The target is Hcp, the tube protein of a type VI secretion system, from a Betaproteobacteria bacterium. Its site consists mostly of β-strands, one of which offers a long backbone edge for pairing. The binder is an 87-residue miniprotein. All structures and binding outcomes here are computed, not measured.

Target sequence: MATDIFLKIDGMKGEATDVNHKDEVELLGWSWGVSEALISSGAGGIVGGTPKIGNFVVSKHLDKASPRLLEACLTAKHINEVVLTQRRAAGGKFSFLTITLKDVLISSLGDSDTGADPRPTENVAFVFSKVIYEYVPQKPSGQPDTPLLLRWDVKTNKKFRGSIQ

Starting binder: HKKKKPKLIVEVTLTVDEEDENLPDILELKEIAKKIEASTDPGDAFKLILELFEKAREIAKERKRPSKIEMAVFMTKTITEEDEDNQ

Modelled complex:
Amino acid sequence: MATDIFLKIDGMKGEATDVNHKDEVELLGWSWGVSEALISSGAGGIVGGTPKIGNFVVSKHLDKASPRLLEACLTAKHINEVVLTQRRAAGGKFSFLTITLKDVLISSLGDSDTGADPRPTENVAFVFSKVIYEYVPQKPSGQPDTPLLLRWDVKTNKKFRGSIQ
Amino acid sequence: HKKKKPKLIVEVTLTVDEEDENLPDILELKEIAKKIEASTDPGDAFKLILELFEKAREIAKERKRPSKIEMAVFMTKTITEEDEDNQ
Repeated sequence: MATDIFLKIDGMKGEATDVNHKDEVELLGWSWGVSEALISSGAGGIVGGTPKIGNFVVSKHLDKASPRLLEACLTAKHINEVVLTQRRAAGGKFSFLTITLKDVLISSLGDSDTGADPRPTENVAFVFSKVIYEYVPQKPSGQPDTPLLLRWDVKTNKKFRGSIQ
Repeated sequence: HKKKKPKLIVEVTLTVDEEDENLPDILELKEIAKKIEASTDPGDAFKLILELFEKAREIAKERKRPSKIEMAVFMTKTITEEDEDNQ
């Protein structure tokens, strides 16, 4: 188990054996985008422009979650929550990135085999109504620094307060 | 393959009206975009992305004529090469 990127998908089990991420899905990577078109009227202020948050895409090997992910995509199954956790590979293994997606649908799933790996690679794209992005920087000493947190509601295009204390 | 895969790749697309391409404030946005693309640390990239969007909104609010600023940031994080040290 060489990866420190895990994906917990409500209602689905992966093959992770890590004590803190048992049965989660092991990821090879992730990608995410955001865009905004700002339109000024010339009378002061912005008359257009809504931030758009792109689908969240993960890369993984084929595993036992794959059939359920495919079914969820084909049937537009609602998933309550998907949580990505990333730890540093060396040192104190603290989680430096946590991305939580709420009210999730699988918007696409694609498999490919480039011949470079023993197993096919699968890309899964998620759409969601809310995202919670947490990043814990590392000080020069190697200790965790103050977390950076963003809670964004895609439906309203605004920050929201967490339901957590 | 071998052992070298970028751990973080950030792509920034910044599109403005042709007449604005060389304005000082737009050039400042372009410099922030270059810093984002050069980032190798997700935290630094995240901070710079927020700065890019905030600055662009300030510029758009202050424009005295119709204008458009389009921004897109796409971030990809991958696991670097299989470091031999098996578990």

At the start, the binder's second strand pairs with the target from Leu28 to Ser40, while its second helix lies against Hcp's Val34, Leu38, Tyr133 and neighboring residues. Each mutant is made from, and compared with, the best design so far, called the template. Residues belong to the binder unless attributed to Hcp or the target.

Versus the starting template, the Pro6→Glu, Phe74→His mutant is predicted to bind better. Glu6, in the first strand, grazes Hcp's Gln86, whereas proline made no steady contact. On the pairing strand, Phe74 lay against the target's Ser31 and Trp32, and His74 shifts to Trp32 and Gly33. Removing a proline may regularize the first strand, and a smaller, polar ring may suit position 74, but the effects cannot be separated. Both changes are carried forward.

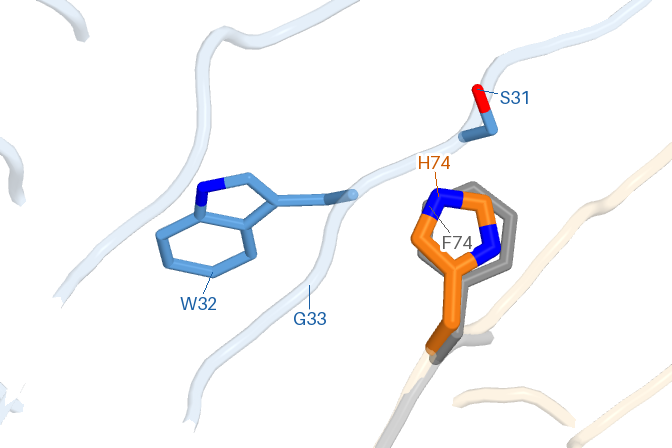
Phe74→His beside Hcp's Ser31, Trp32 and Gly33, with the old side chain gray, the new one orange and target residues blue. Dashes in these pictures mark polar contacts in a single prediction; the text counts only contacts that most of the models share.

Consider Lys4→Ile with Lys61→Ser, which leaves predicted binding about the same. Ile4 loosens a contact with Hcp's Ala2. In the helix, Ser61 gives up lysine's contact with the target's Ile46 but forms a backbone hydrogen bond with Gly45. Neither lysine appears essential, and the template stands.

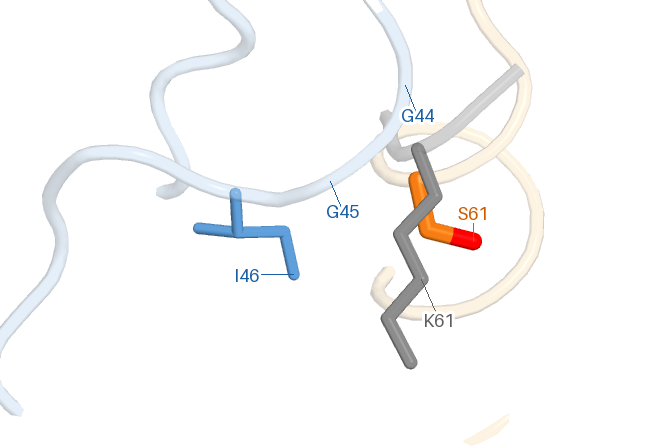
Lys61→Ser with the target's Gly44, Gly45 and Ile46.

The modelled interaction between the target and the Ala60→Gly, Met75→Trp mutant suffers. Gly60 keeps the backbone hydrogen bond to Hcp's Ser40 but has no methyl group to meet Ile46, and glycine tends to destabilize helices. Trp75 extends methionine's contact with the target's Trp30 across Trp32, Gly33 and Val34. Either this bulk fits poorly or it fails to repay the loss at position 60. Neither change is kept.

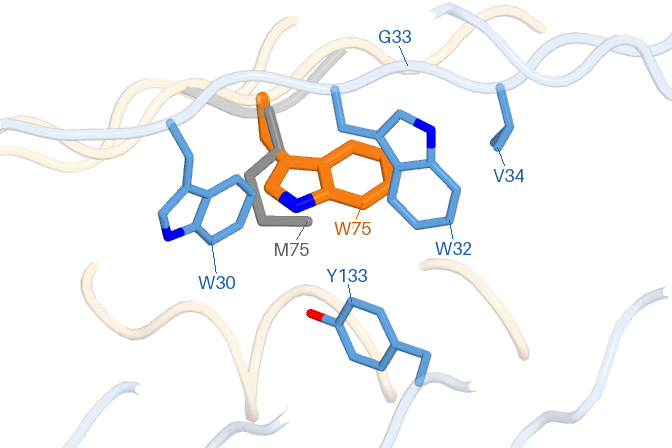
Met75→Trp with the target's Trp30, Trp32, Gly33, Val34 and Tyr133.

The mutant carrying Gly43→Leu, Lys47→Met and Ala72→Val is classed as reducing predicted affinity. Leu43 presses against Hcp's Tyr135 and Val72 against Ser35, where the smaller residues only brushed the surface. However, Met47 loses lysine's contact with the target's Leu148, and Asp41 no longer hydrogen-bonds to Tyr135. The added bulk may displace the start of the helix. The template is retained.

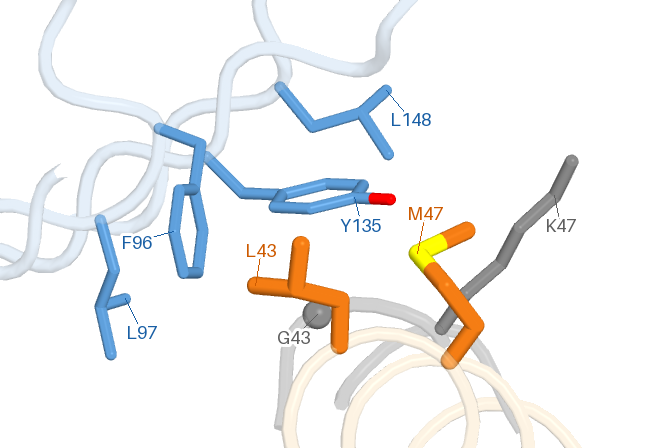
Gly43→Leu and Lys47→Met with the target's Phe96, Leu97, Tyr135 and Leu148.

Versus the template, Asp44→Tyr, Phe53→Leu and Met71→Ile together give about equal predicted binding. Hydrogen bonds from Asp44 and Asp41 to Hcp's Tyr135 disappear. Leu53 only skims the target's Glu36, where phenylalanine covered Val34 through Glu36, and Ile71 keeps its strand pairing but leaves Leu38. The contacts do not explain why these losses cost so little. The changes are not adopted.

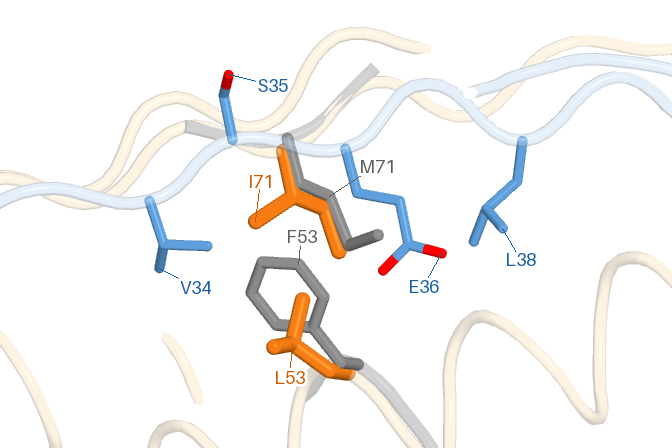
Met71→Ile and Phe53→Leu with the target's Val34, Ser35, Glu36 and Leu38.

Take Phe46→Tyr with Ile69→Leu, which is predicted to hurt binding. Tyr46 rests on Hcp's Tyr133 as phenylalanine did, and Leu69 keeps the backbone pairing with Leu38, so the contacts offer no explanation. The new hydroxyl may be unwelcome in nonpolar surroundings, or leucine may support the strand less well than β-branched isoleucine. Both are discarded.

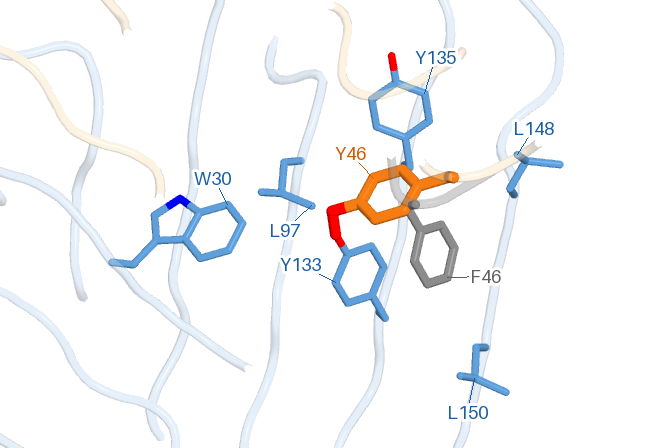
Phe46→Tyr with the target's Trp30, Leu97, Tyr133, Tyr135, Leu148 and Leu150.

The modelled interaction between the target and the His74→Gln, Lys77→Gln mutant benefits. Where histidine merely lay against the target, Gln74 hydrogen-bonds to Hcp's Ser31 and the backbone of Trp32. Gln77 preserves lysine's pairing and side-chain contact with the target's Trp30 and adds a hydrogen bond to Gln86. Neutral amides both donate and accept hydrogen bonds, which probably suits these polar partners. In the helix, Pro42 gains contact with Hcp's Phe96 and Leu97, and Lys47 with Tyr135. This mutant becomes the template.

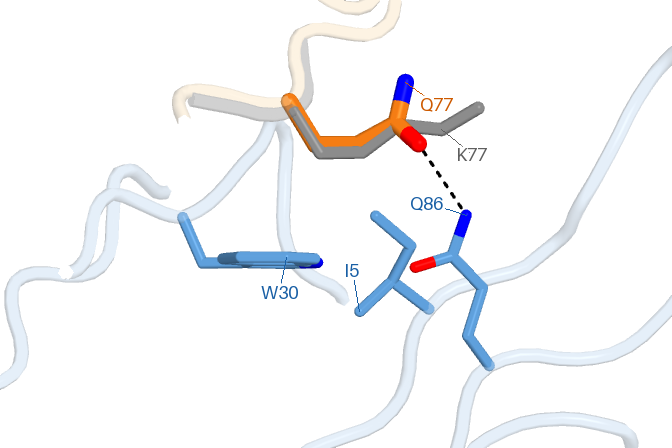
Lys77→Gln with the target's Ile5, Trp30 and Gln86.

The combination of Ala60→Gly, Lys61→Thr and Gln77→Arg is classed as greatly reducing predicted affinity. Arg77 stays against Hcp's Trp30 but loses Gln86, while Gly60 and Thr61 both let go of the target's Ile46. A similar shift at position 61 was tolerated with serine, so suspicion falls more on the glycine and the arginine, though neither is tested alone. The template is unchanged.

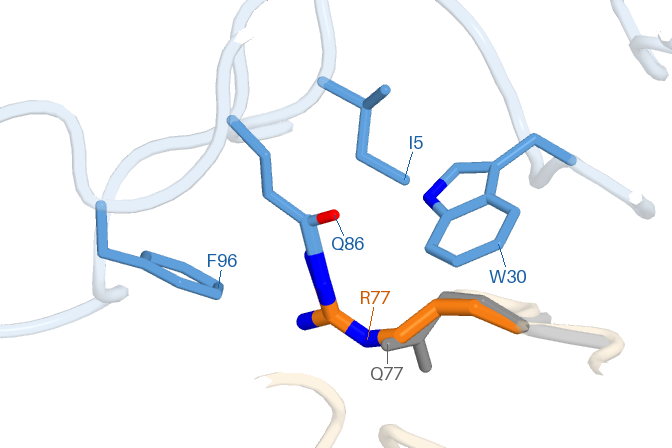
Gln77→Arg with the target's Ile5, Trp30, Gln86 and Phe96.

Versus the template, the Ala56→Thr, Lys61→Arg, Ile79→Thr mutant is expected to bind worse. Thr56 moves closer to Hcp's Leu38 as Met71 loses touch with it, and Arg61 meets Ile46 as lysine did. Near the end of the pairing strand, Thr79 gains a hydrogen bond to the backbone of the target's Leu28 but surrenders isoleucine's contact with Ile5. That nonpolar contact may be worth more, although threonine is also a poor helix former at position 56. None is kept.

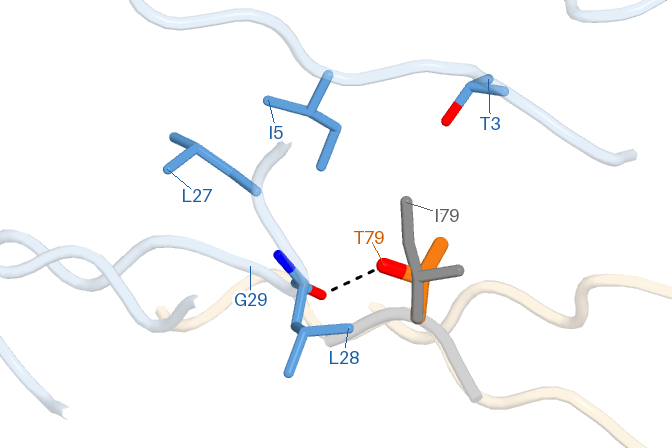
Ile79→Thr with the target's Thr3, Ile5, Leu27, Leu28 and Gly29.

Now consider Pro42→Gly with Phe53→Ile, which is predicted to hurt binding. At the start of the helix, the proline ring nestles among Hcp's Trp30, Phe96 and Leu97, whereas glycine only grazes Tyr135. Ile53 withdraws from the target's Val34 and Ser35. Since leucine withdrew similarly without a net penalty, losing the rigid, nonpolar proline is the likelier cause. The template stands.

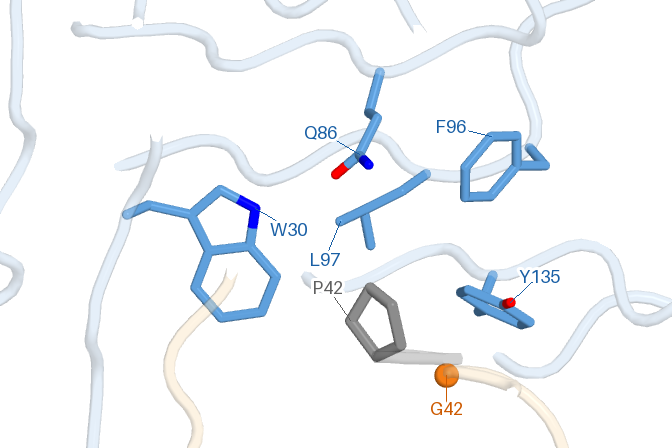
Pro42→Gly with the target's Trp30, Gln86, Phe96, Leu97 and Tyr135.

The modelled interaction between the target and the Lys61→Ala, Arg65→Met, Glu70→Pro mutant suffers greatly. Ala61 still meets Hcp's Ile46, and loop position 65 remains peripheral. Pro70 weakens glutamate's contact with the target's Ala37, while Met71 loses Leu38 and Phe53 loses Ser35. Proline has no backbone NH and a constrained geometry, so it plausibly distorts the pairing strand. The mutant is set aside.

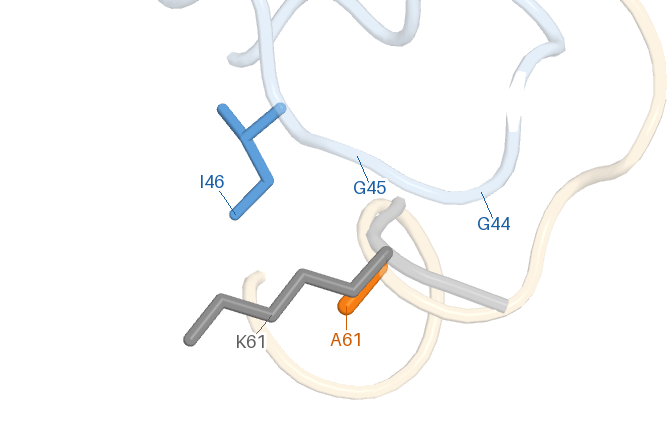
Lys61→Ala with the target's Gly44, Gly45 and Ile46.

The mutant carrying Glu6→His and Lys64→Thr is classed as roughly neutral for predicted affinity. In this template Glu6 touches Hcp's Met1 and hydrogen-bonds to Thr3. His6 bonds to the target's Asp4 instead and touches Ala89. Loop position 64 only skims Hcp's Gly42 with either side chain. One polar contact seems able to replace another at this edge, and the template is retained.

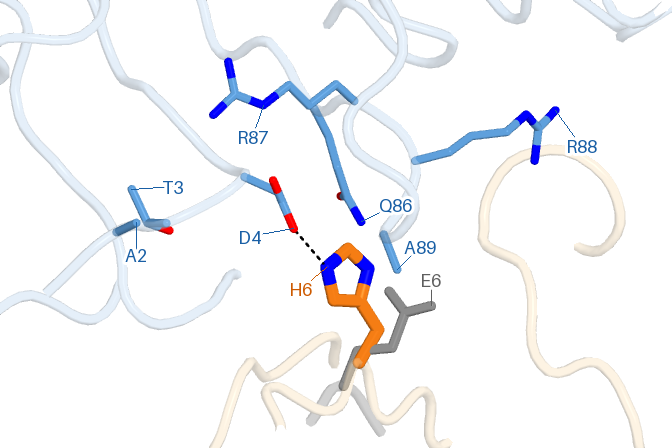
Glu6→His with the target's Thr3, Asp4, Arg88, Ala89 and nearby residues.

Versus the template, Asp41→Glu, Phe46→Met and Met75→Gln together are predicted to bind better. Glu41 keeps the salt bridge that aspartate makes here with Hcp's Arg88, and Gln75 keeps methionine's backbone bonds and its contact with Trp30. The clearest difference is at position 46: phenylalanine touched the target's Tyr133 and Leu150, while methionine reaches Trp32, Tyr133 and Leu148. Its flexible chain may let the helix settle, since Leu50 now meets Hcp's Leu148 and the Pro42 backbone bonds to Tyr133. No change can take sole credit, and all three enter the template.

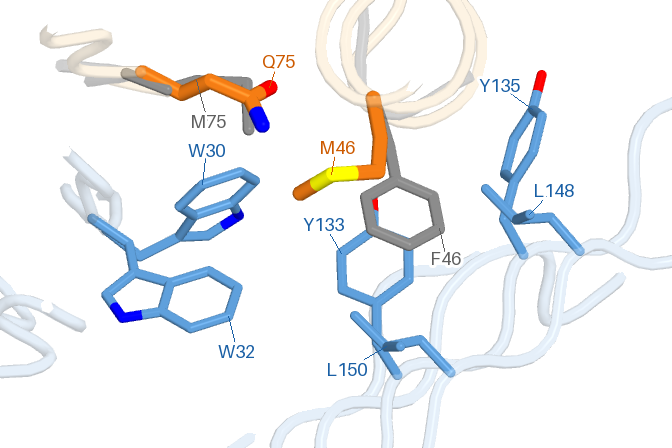
Met75→Gln and Phe46→Met with the target's Trp30, Trp32, Tyr133, Tyr135, Leu148 and Leu150.

Take Glu41→Asp with Arg63→Phe, which is predicted to hurt binding. Asp41 turns from Hcp's Arg88 to Tyr135, and Met46 loses the target's Leu148. Phe63 settles against Hcp's Ser40, which arginine only brushed. The lost salt bridge may matter, but aspartate formed it in the previous template, so its shorter reach is not a full explanation. Neither change is kept.

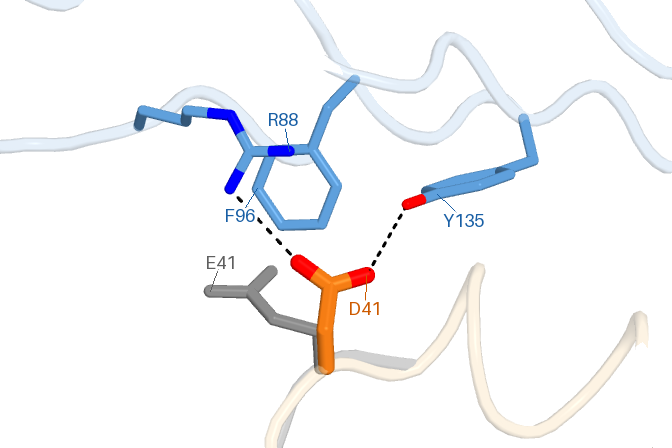
Glu41→Asp with the target's Arg88, Phe96 and Tyr135.

The modelled interaction between the target and the Phe53→Lys, Pro66→Leu, Glu81→Asp mutant suffers. Lys53 trades broad contact with Hcp's Val34 through Glu36 for a salt bridge to Glu36, and Leu66 leans more firmly on Ser41. The shorter Asp81 loses glutamate's salt bridge to the target's Arg119. The new charge pair apparently does not offset the lost one and the lost nonpolar cover. The template stands.

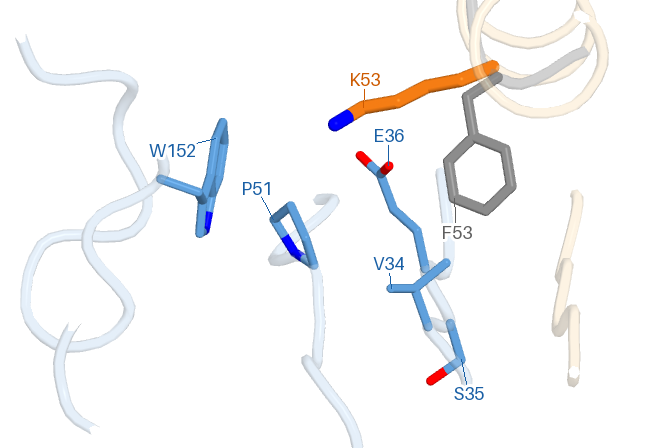
Phe53→Lys with the target's Val34, Ser35, Glu36, Pro51 and Trp152.

The combination of Lys68→Val, Ile69→Met and Met71→Thr is classed as reducing predicted affinity. Position 68 stays at the fringe, and the backbone bonds to Hcp's Leu38 and Glu36 survive. Thr71 cannot reach the target's Leu38, but neither did isoleucine in a neutral mutant. Threonine's polarity or the replacement of Ile69 may therefore matter more. These changes are dropped.

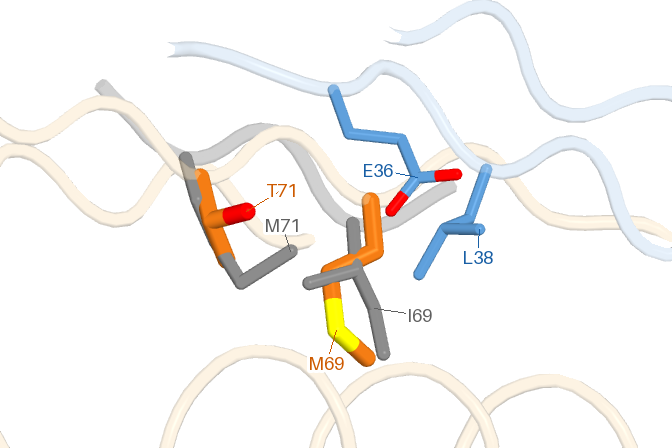
Met71→Thr and Ile69→Met with the target's Glu36 and Leu38.

Versus the template, the Phe53→Ile, Arg63→Tyr mutant is expected to bind worse. Ile53 again retains only slight contact with Hcp's Glu36. Tyr63 lies against the target's Ser40, as phenylalanine did, and Lys47 again loses Tyr135. An aromatic ring may gain little beside this small, polar residue, though either change could be responsible. The template is retained.

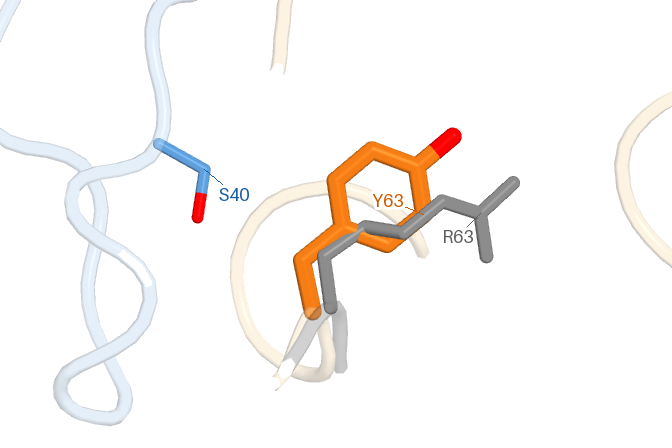
Arg63→Tyr with the target's Ser40.

Consider Gly43→Ile with Ala72→Val, which is predicted to hurt binding severely. Ile43 presses on Hcp's Tyr135 and Leu148, which glycine only approached, and Val72 presses on Ser35. Meanwhile, Pro42 loses the target's Leu97 and its backbone bond to Tyr133. This suggests that bulk at position 43 wedges the helix away, although Val72 accompanies both enlargements tried there and may share the blame. Neither change is kept.

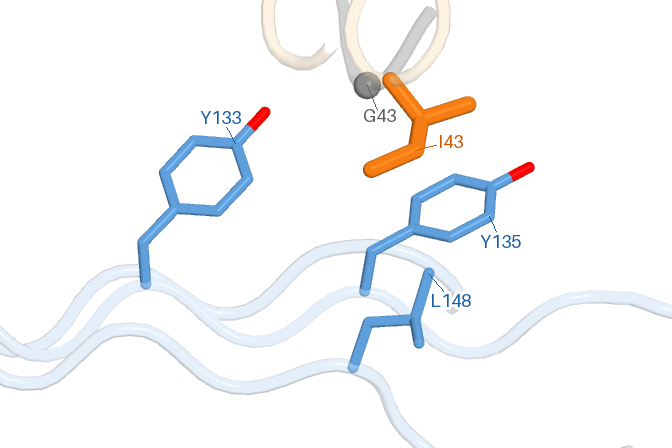
Gly43→Ile with the target's Tyr133, Tyr135 and Leu148.

The best design overall carries Pro6→Glu, Asp41→Glu, Phe46→Met, Phe74→Gln, Met75→Gln and Lys77→Gln. It is predicted to bind far better than the start, and its interface is modelled with confidence.

Final binder: HKKKKEKLIVEVTLTVDEEDENLPDILELKEIAKKIEASTEPGDAMKLILELFEKAREIAKERKRPSKIEMAVQQTQTITEEDEDNQ

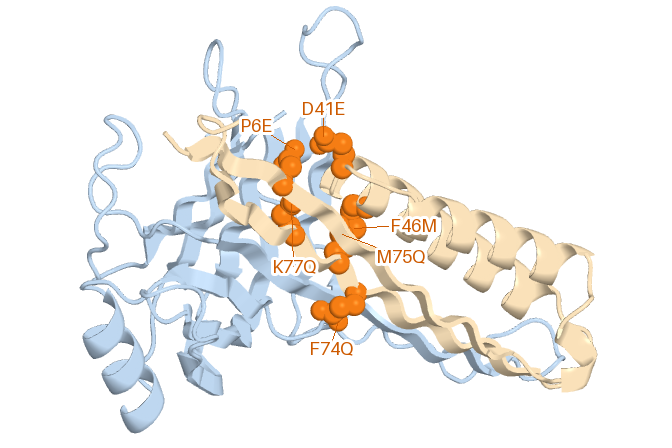
The final complex, with the target pale blue, the binder pale orange and side chains that differ from the start as orange spheres.

Against this target, the predictions favor an unbroken strand, from binder position 67 to 79, paired with Hcp's exposed edge. Along it they favor nonpolar Ile69, Met71 and Ile79, and glutamines at 74, 75 and 77, with Gln74 bonding to the target's Ser31 and Gln77 to Gln86. In the helix, they favor Pro42 against Hcp's Trp30 and Leu97, flexible Met46 among Trp32, Tyr133 and Leu148, and Ala60 beside Ile46. Phe53 covers the target's Val34 through Glu36, though leucine was tolerated in one combination. Glu41, Arg57 and Glu81 supply charges opposite Hcp's Arg88, Glu36 and Arg119, while positions 4, 6, 61 and 64 appear more forgiving.

Because the changes came in groups, the warnings are inferences. The predictions argue against proline within the pairing strand, glycine at 42 or 60, enlarging Gly43 and Ala72 together, aromatic rings at 63, tryptophan at 75 and arginine at 77.